Scientist: The target is a DUF1499 domain-containing protein from Parvibaculaceae, possibly just one domain of it: MARSKAIKTGTPALDFTKLKLKGSPNEYLVAPEDLCKNAVPHLPADVYDVSANDLRDAVMHVVSHQSRVELDGMDEAAMAFEFVHYSAVLNFKDMISIRVLPVGTKQATIAIYSRSKTGYYDFGVNKNRIEAWLEELEGEVIR

The starting binder is a nanobody, numbered sequentially along its chain: QVQLQESGGGLVQPGGSLRLSCAASGTSASLLFYGWYRQAPGKERELVASILFSDRTKYAESVEGRFTISRDNVKNTLYLQMNSLKPEDTAMYYCRDELRNSWGQGTQVTVSS

Computed backbone of the complex, before any changes:
């Protein structure tokens, strides 16, 4: 079966090497130690004993089950994805940027940055989202 | 936003076959992570089959071995080949763009003597 071409669409993928944190409580960044040249992650990313293709599929499966989350852009070759979460009441938007990276040929890691588009306080929403998604990802990868 | 249109449903006898199609359209339409779901009267909507970026497929236990999901990215069409159909397969079948959270309107499959 012929493979489709790699796709770039929608909102350009976040470049984690250039990312600078806002410094406000309404953002949360998990990333591998050396990826973010201009930001210090709130939590270092784990390394998973699966290929980058398998990790991408697992994290996309986790995201596909989240309420009010939609893909807003991607760079398929870079395994980089942009999502938007819309709140139920006031239509507030959080942006979630995800990048999957190989670690050699048999392992992979993830960078994920969740932040509110407006405002200052998020009452832990962005941190809680990432922590919940990573918990689900652990279960998805082990299976 | 992606727009999805299912087709191929109908009435079929037990043991028969149907092929469902889901045509995707819209800016940036790509069949990267898609699924087929079904909902029988009085039941919750359930996943039937999914196909991921890597062409890896997953199936509900109740349909494994009988149903095959596939896609044609030139035609932007998702397929569900349903063989050895049983009365319990009777439901409205929907396709979903899993990452854009877009649903089609569904196509009815009825398996009855």
């Amino acid at each position: 079966m012929a493979r489709s071409k790699a796709i770039k669409t929608g909102t350009p993928a976040l470049d984690f090497t250039k990312l600078k944190l806002k410094g406000s409580p309404n953002e949360y960044l998990v990333a591998p130690e050396d990826l973010c040249k201009n930001a210090v992650p709130h939590l270092p990313a784990d390394v998973y004993d699966v290929s980058a293709n398998d990790l991408r599929d697992a994290v996309m499966h986790v995201v596909s089950h989240q309420s009010r989350v939609e893909l807003d852009g991607m760079d398929e070759a870079a395994m980089a994805f942009e999502f938007v979460h819309y709140s139920a009441v006031l239509n507030f938007k959080d942006m979630i940027s995800i990048r999957v990276l190989p670690v050699g040929t048999k392992q992979a890691t993830i960078a994920i940055y969740s932040r509110s588009k407006t405002g200052y306080y998020d009452f832990g929403v962005n941190k809680n989202r990432i922590e919940a998604w990573l918990e689900e990802l652990e279960g998805e990868v082990i299976r | 936003q992606v727009q999805l249109q299912e087709s191929g449903g109908g009435l079929v006898q037990p043991g028969g076959s149907l092929r469902l199609s889901c045509a995707a359209s819209g800016t940036s339409a790509s069949l990267l992570f898609y699924g087929w779901y079904r909902q029988a009267p009085g039941k919750e909507r359930e996943l039937v089959a999914s196909i991921l970026f890597s062409d890896r497929t997953k199936y509900a236990e109740s349909v494994e071995g009988r149903f095959t999901i596939s896609r044609d990215n030139v035609k932007n069409t998702l397929y569900l080949q349903m063989n050895s159909l049983k009365p319990e397969d009777t439901a409205m079948y929907y396709c979903r763009d899993e990452l854009r959270n877009s649903w089609g309107q569904g196509t009815q499959v009825t398996v009855s003597s």

How does it sit?

Colleague: All the structures and outcomes here come from prediction, not from measurement in a lab. In CDR1, S28 hydrogen-bonds to target T9, L32 touches M74, and F33 lies against helical M60, H61 and S64. In CDR2, L52 and S54 meet target D57, F53 covers R56, M60 and F81, and binder R56 and K58 form salt bridges with D54 and E140. In CDR3, R96 bonds to the target's S64 backbone, R100 rests on L71, and L99 nestles against M60, L71 and F83, pairing backbones with L71.

Scientist: Taking that as the template, what does S30D + S54P + R96Y do?

Colleague: Predicted affinity decreases. Proline has no hydroxyl to bond with target D57, and tyrosine loses the arginine's bond to S64. D30 finds no steady partner. The binder also adopts a different pose, so the cause is hard to single out.

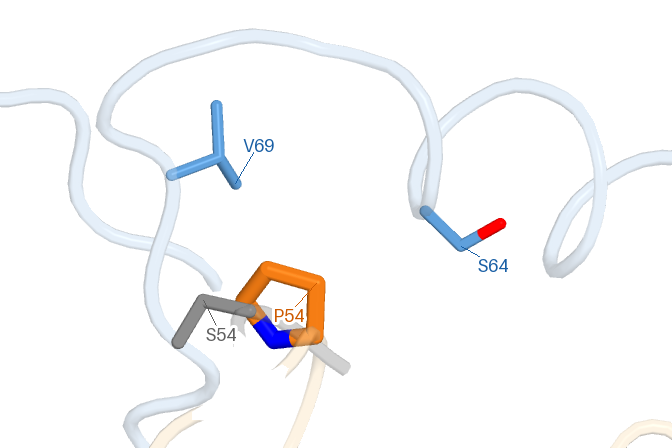
S54P near target S64 and V69, with the old binder overlaid on the new pose, the old side chain gray, the new orange and target residues blue. Here and below, any dashes link polar atoms that lie close in one sampled model; a bond that most other predictions lack is treated as absent in the text.

Scientist: And S30M + F33D + D55L?

Colleague: It is expected to hurt badly, and the model cannot place the binder reliably. Positions 30 and 55 had little or no contact, so I suspect F33D, which swaps the ring against target M60 and H61 for a charge that is costly to bury.

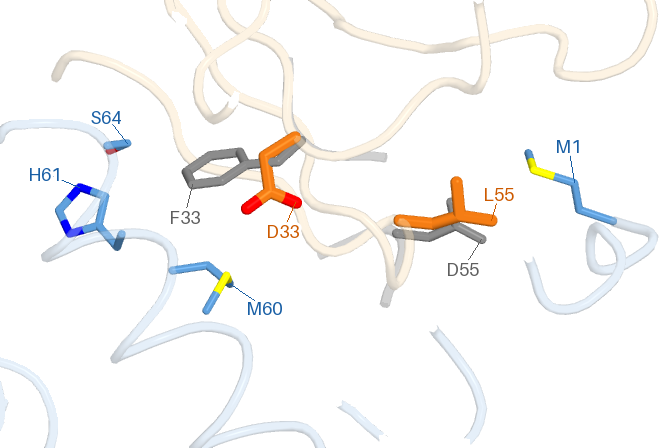
F33D and D55L overlaid on the template's pose, with target M1, M60, H61 and S64.

Scientist: What about S30R + E98D?

Colleague: That comes out ahead in the prediction and becomes the template. Serine only grazed target I7, whereas arginine's long side chain rests against it, a plausible source of the gain. D98, like the glutamate, just brushes S64. CDR2 adjusts too: F53 trades target M60 for E76, and binder R56 bridges to D57 as S54 lets go.

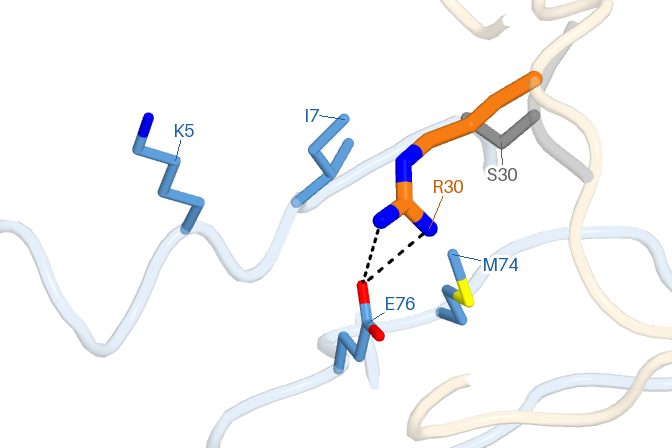
S30R with target K5, I7, M74 and E76.

Scientist: How does R30G + L99N fare?

Colleague: Predicted affinity drops sharply, with no dependable pose. Glycine has no side chain to offer target I7, and asparagine brings a polar amide to where leucine met the hydrophobic M60, L71 and F83. Either could be responsible.

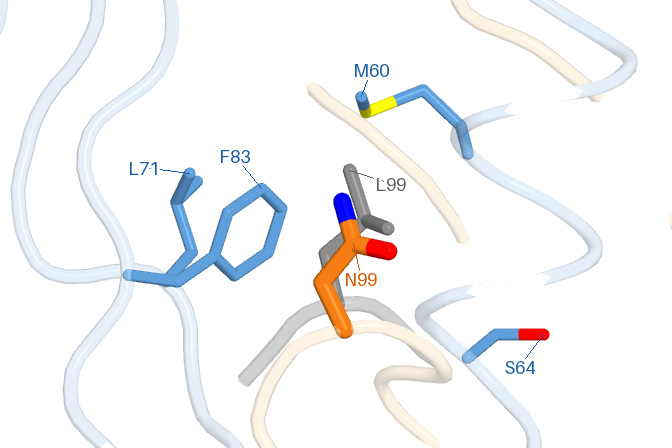
L99N overlaid on the template's pose, with target M60, S64, L71 and F83.

Scientist: Suppose we take R96T + R100Q.

Colleague: The mutant is far inferior by the score, and its placement is uncertain. One arginine bonded to the target's S64 backbone and the other lay against L71. Shorter residues may not maintain those contacts, though the two effects can't be separated.

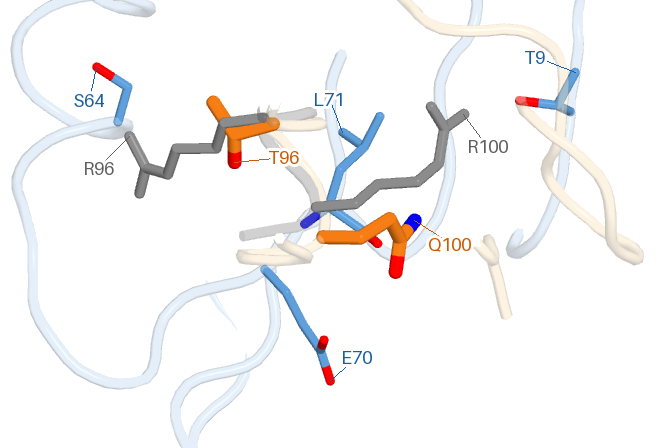
R100Q and R96T overlaid on the template's pose, with target T9, S64, E70 and L71.

Scientist: What happens with S28I + L52T + R100T?

Colleague: It is expected to reduce affinity greatly. I28 makes fuller contact with target T9, and T52 gains a hydrogen bond to D57, as does S54. But T100 only skims E70 and L71, binder R96 loses its bond to S64, and binder R56 its bridge to D57. New hydrogen bonds alone don't ensure a better prediction.

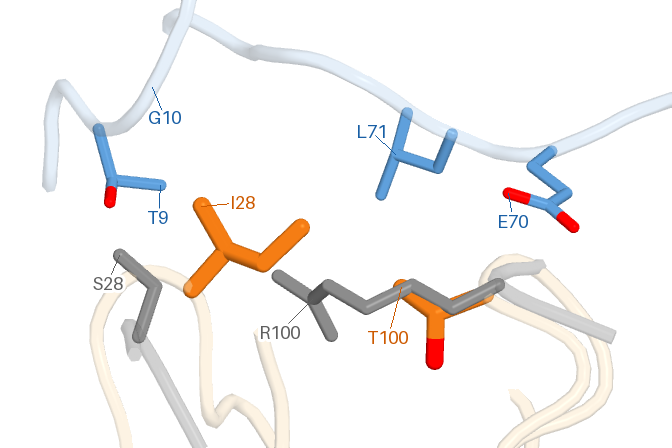
R100T and S28I with target T9, G10, E70 and L71.

Scientist: And L32Y + L52T + F53M?

Colleague: This one comes out behind in the prediction. T52 and S54 again bond to target D57 as the bridge from binder R56 goes. Y32 reaches I7 as well as M74, while M53 keeps target R56, E76 and F81 but loses M74. A flexible methionine may fill that surface less well than a ring, or the tyrosine may be too bulky.

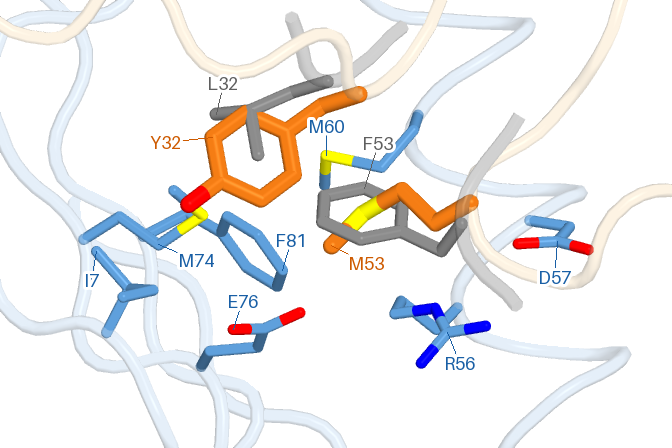
F53M and L32Y with target I7, R56, D57, M60, M74, E76 and F81.

Scientist: What do you make of S28I + R30G + L99F?

Colleague: It is expected to hurt a great deal, and no trustworthy arrangement emerges. Phenylalanine is hydrophobic but may be too large for leucine's place among target M60, L71 and F83. Glycine also removes the side chain that met I7, which clouds that reading.

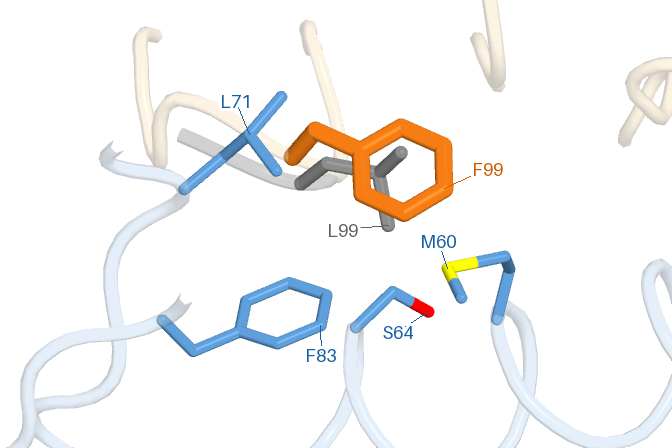
L99F with target M60, S64, L71 and F83.

Scientist: How about S28I + D98E + R100T?

Colleague: Predicted affinity decreases steeply. The pose shifts, with I28 spreading across target T9, L71 and D72 while T100 hardly reaches L71. Position 98 still just brushes S64. The larger residue at 28 may be nudging the binder aside, but that is an inference.

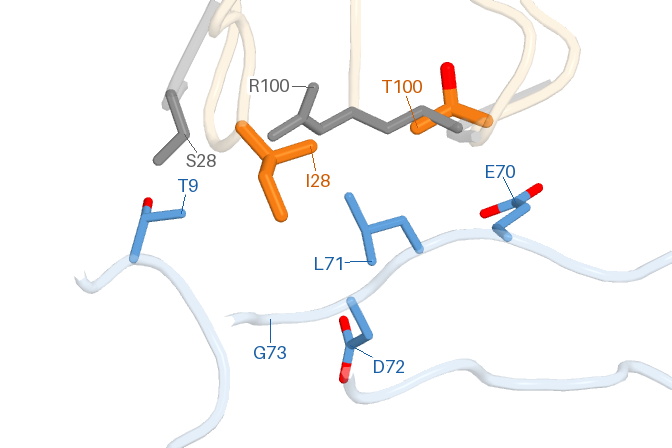
S28I and R100T with target T9, E70, L71, D72 and G73.

Scientist: And R30G + L32Y + R100T?

Colleague: It falls far behind in the prediction, without a settled pose. The side chains that met target I7, M74 and L71 all change at once. Every mutant with R30G has lost its placement, perhaps because glycine loosens CDR1, though it has never come alone.

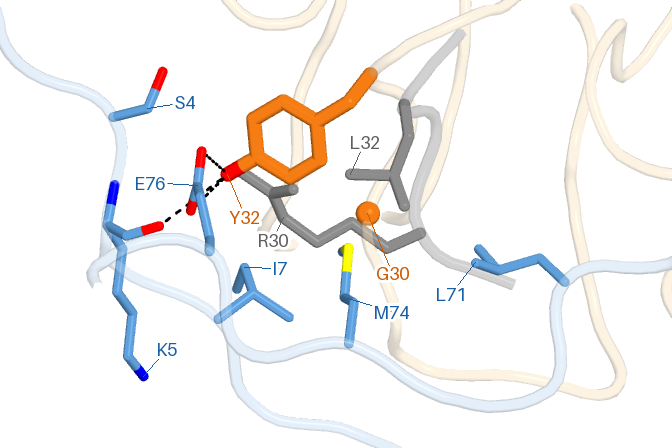
L32Y and R30G overlaid on the template's pose, with target S4, K5, I7, L71, M74 and E76.

Scientist: Where does R56G + L99S + R100V land?

Colleague: Well below the template by the score, and the model is unsure where it sits. Glycine cannot make the salt bridges to target D54 and D57, and valine shortens the side chain beside L71. Serine is probably too small and polar to cover M60, L71 and F83.

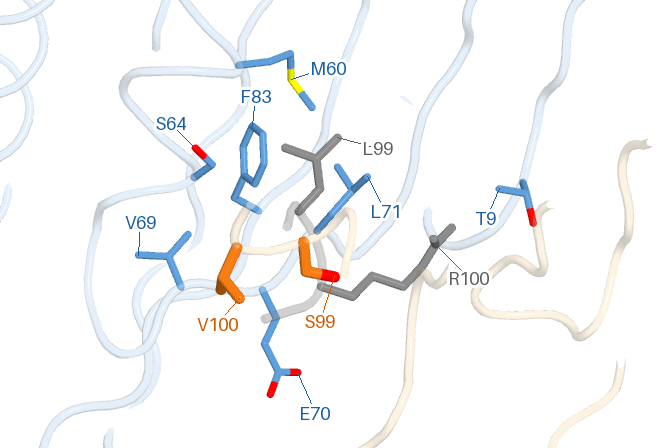
L99S and R100V overlaid on the template's pose, with target T9, M60, S64, V69, E70, L71 and F83.

Scientist: What does Y34V + L52T + N101K give?

Colleague: It is expected to enhance affinity, so it is the new template. Asparagine scarcely reached target V69. Lysine lies along S64 and E70 and hydrogen-bonds to the backbones of Q66 and V69, whose carbonyl oxygens suit its positive tip. T52 and S54 bond to D57, while binder R96 releases S64 and binder R56 releases D57. Position 34 has no steady contact either way. Since L52T also appeared in losing mutants, lysine is the likelier contributor.

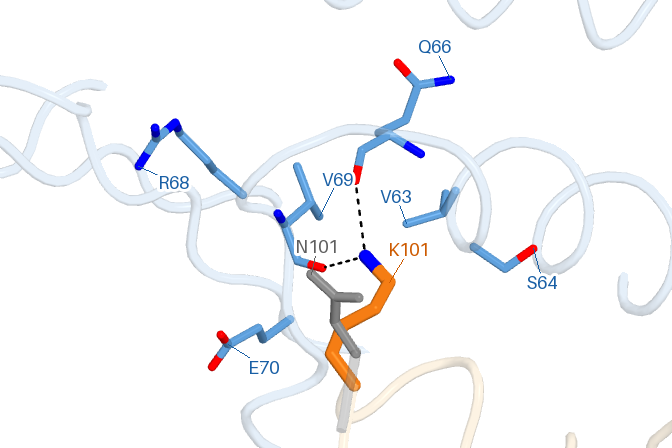
N101K with target V63, S64, Q66, R68, V69 and E70.

Scientist: From there, L32M + F33G?

Colleague: That is expected to reduce affinity. M32 keeps target M74 but loses E76, and glycine gives up the ring's contacts with M60 and H61. K101 also stops resting against S64. Uncovering the helix probably outweighs a new bond from S28 to target T9.

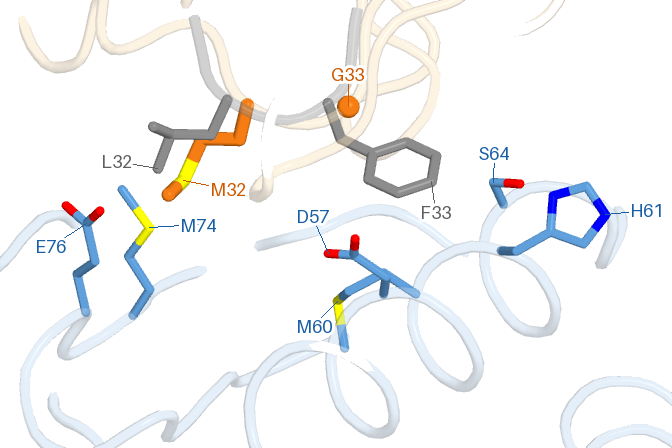
L32M and F33G with target D57, M60, H61, S64, M74 and E76.

Scientist: And F53Y + S54N + L99I?

Colleague: The mutant is much inferior by the score, although the changes look conservative. Y53 bonds to target E76 but leaves M60 and F81. N54 bonds to target D54 and D57, losing R56. Isoleucine, which branches closer to the backbone, loses F83 and the backbone pairing with L71. The polar gains seem a poor exchange for that hydrophobic fit.

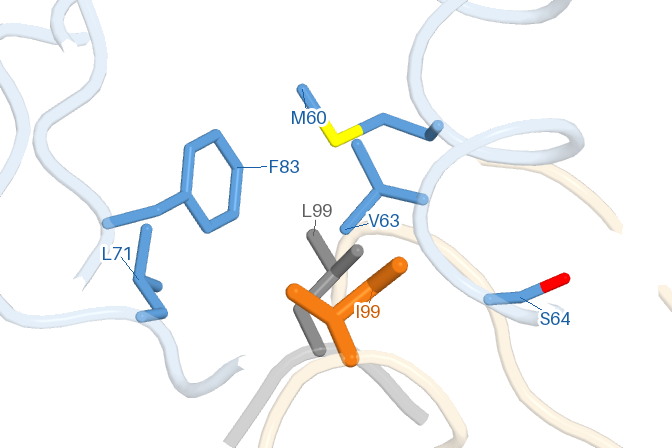
L99I with target M60, V63, S64, L71 and F83.

Scientist: What about R30H + R56N + R100T?

Colleague: Predicted affinity increases, and this becomes the template. H30 keeps target I7, T100 keeps L71, and F53 adds M74. Yet the salt bridges from position 30 to target E76 and from 56 to D54 both disappear, so the contacts don't readily explain the gain. They do suggest those bridges are dispensable, and that R100T depends on its surroundings.

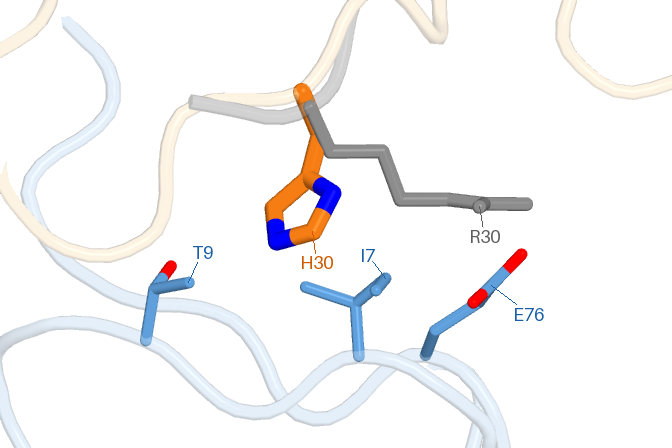
R30H with target I7, T9 and E76.

Scientist: How does L32Y + S54Q do?

Colleague: It is expected to hurt considerably. Y32 retains target M74 but loses I7. Serine bonded to target R56 and D57, whereas the longer glutamine rests against N53 instead. L99 loses F83 as well, hinting that extra bulk here disturbs the fit farther away.

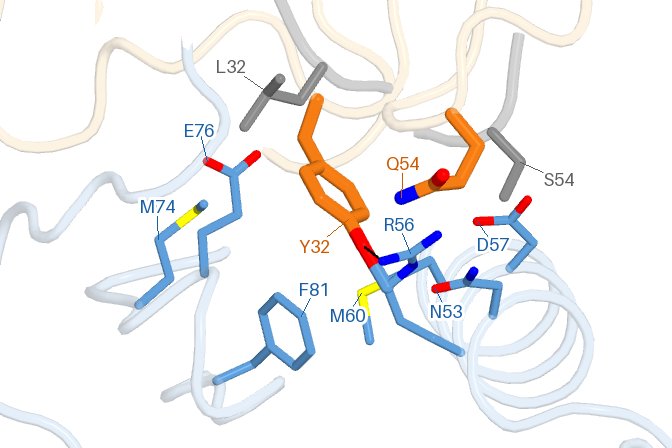
L32Y and S54Q with target N53, R56, D57, M60, M74, E76 and F81.

Scientist: And V34Y + N56S + K101N?

Colleague: Predicted affinity falls a long way, and the pose becomes unreliable. Positions 34 and 56 had little or no contact, while K101 bonded to the target backbone at S64, Q66 and V69. Asparagine is probably too short to do that, although restoring Y34 could matter indirectly.

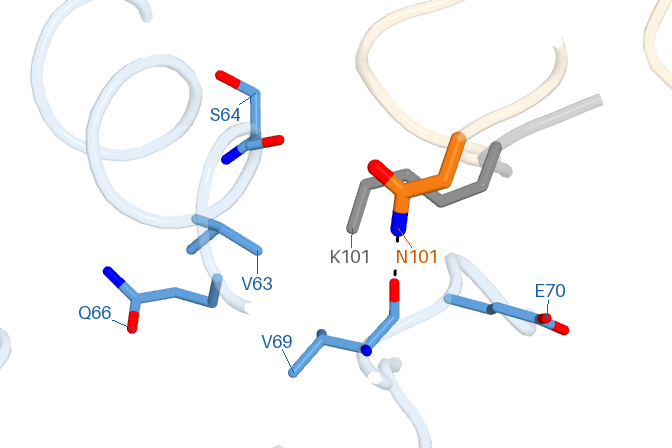
K101N with target V63, S64, Q66, V69 and E70.

Scientist: Which design is best overall?

Colleague: The one carrying S30H + Y34V + L52T + R56N + E98D + R100T + N101K. It comes out far ahead of the start in the prediction, with a confidently modelled interface: QVQLQESGGGLVQPGGSLRLSCAASGTSAHLLFVGWYRQAPGKERELVASITFSDNTKYAESVEGRFTISRDNVKNTLYLQMNSLKPEDTAMYYCRDDLTKSWGQGTQVTVSS

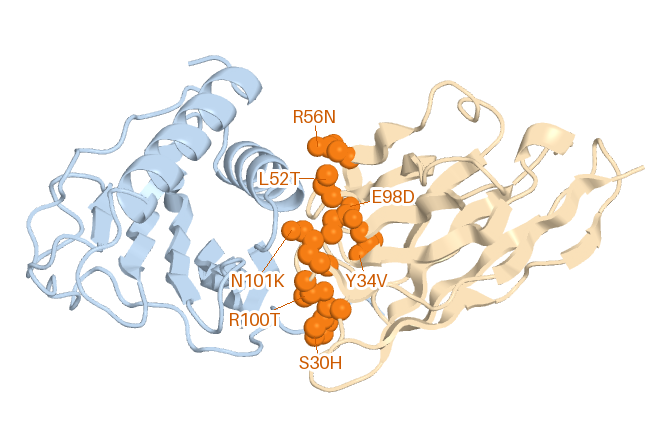
The final complex, with the target pale blue, the binder pale orange and side chains that differ from the start as orange spheres.

Scientist: So what does this target want from a binder?

Colleague: The predictions favor hydrophobic side chains that fit closely: binder L99 against target M60, L71 and F83, F53 over M60, M74 and F81, F33 on M60 and H61, and L32 by I7 and M74. Around them, they favor small hydroxyl residues at binder 52 and 54 for target D57, and a long, positive lysine at 101 for the backbone at S64, Q66 and V69. Histidine or arginine at binder 30 covers target I7, and threonine at 100 can suffice for L71.

They disfavor replacing binder L99, F33, F53 or S54, and putting in isoleucine at 28, glycine at 30 or tyrosine at 32. Because mutations always came in groups, these are patterns across mutants, and no single residue's effect is established.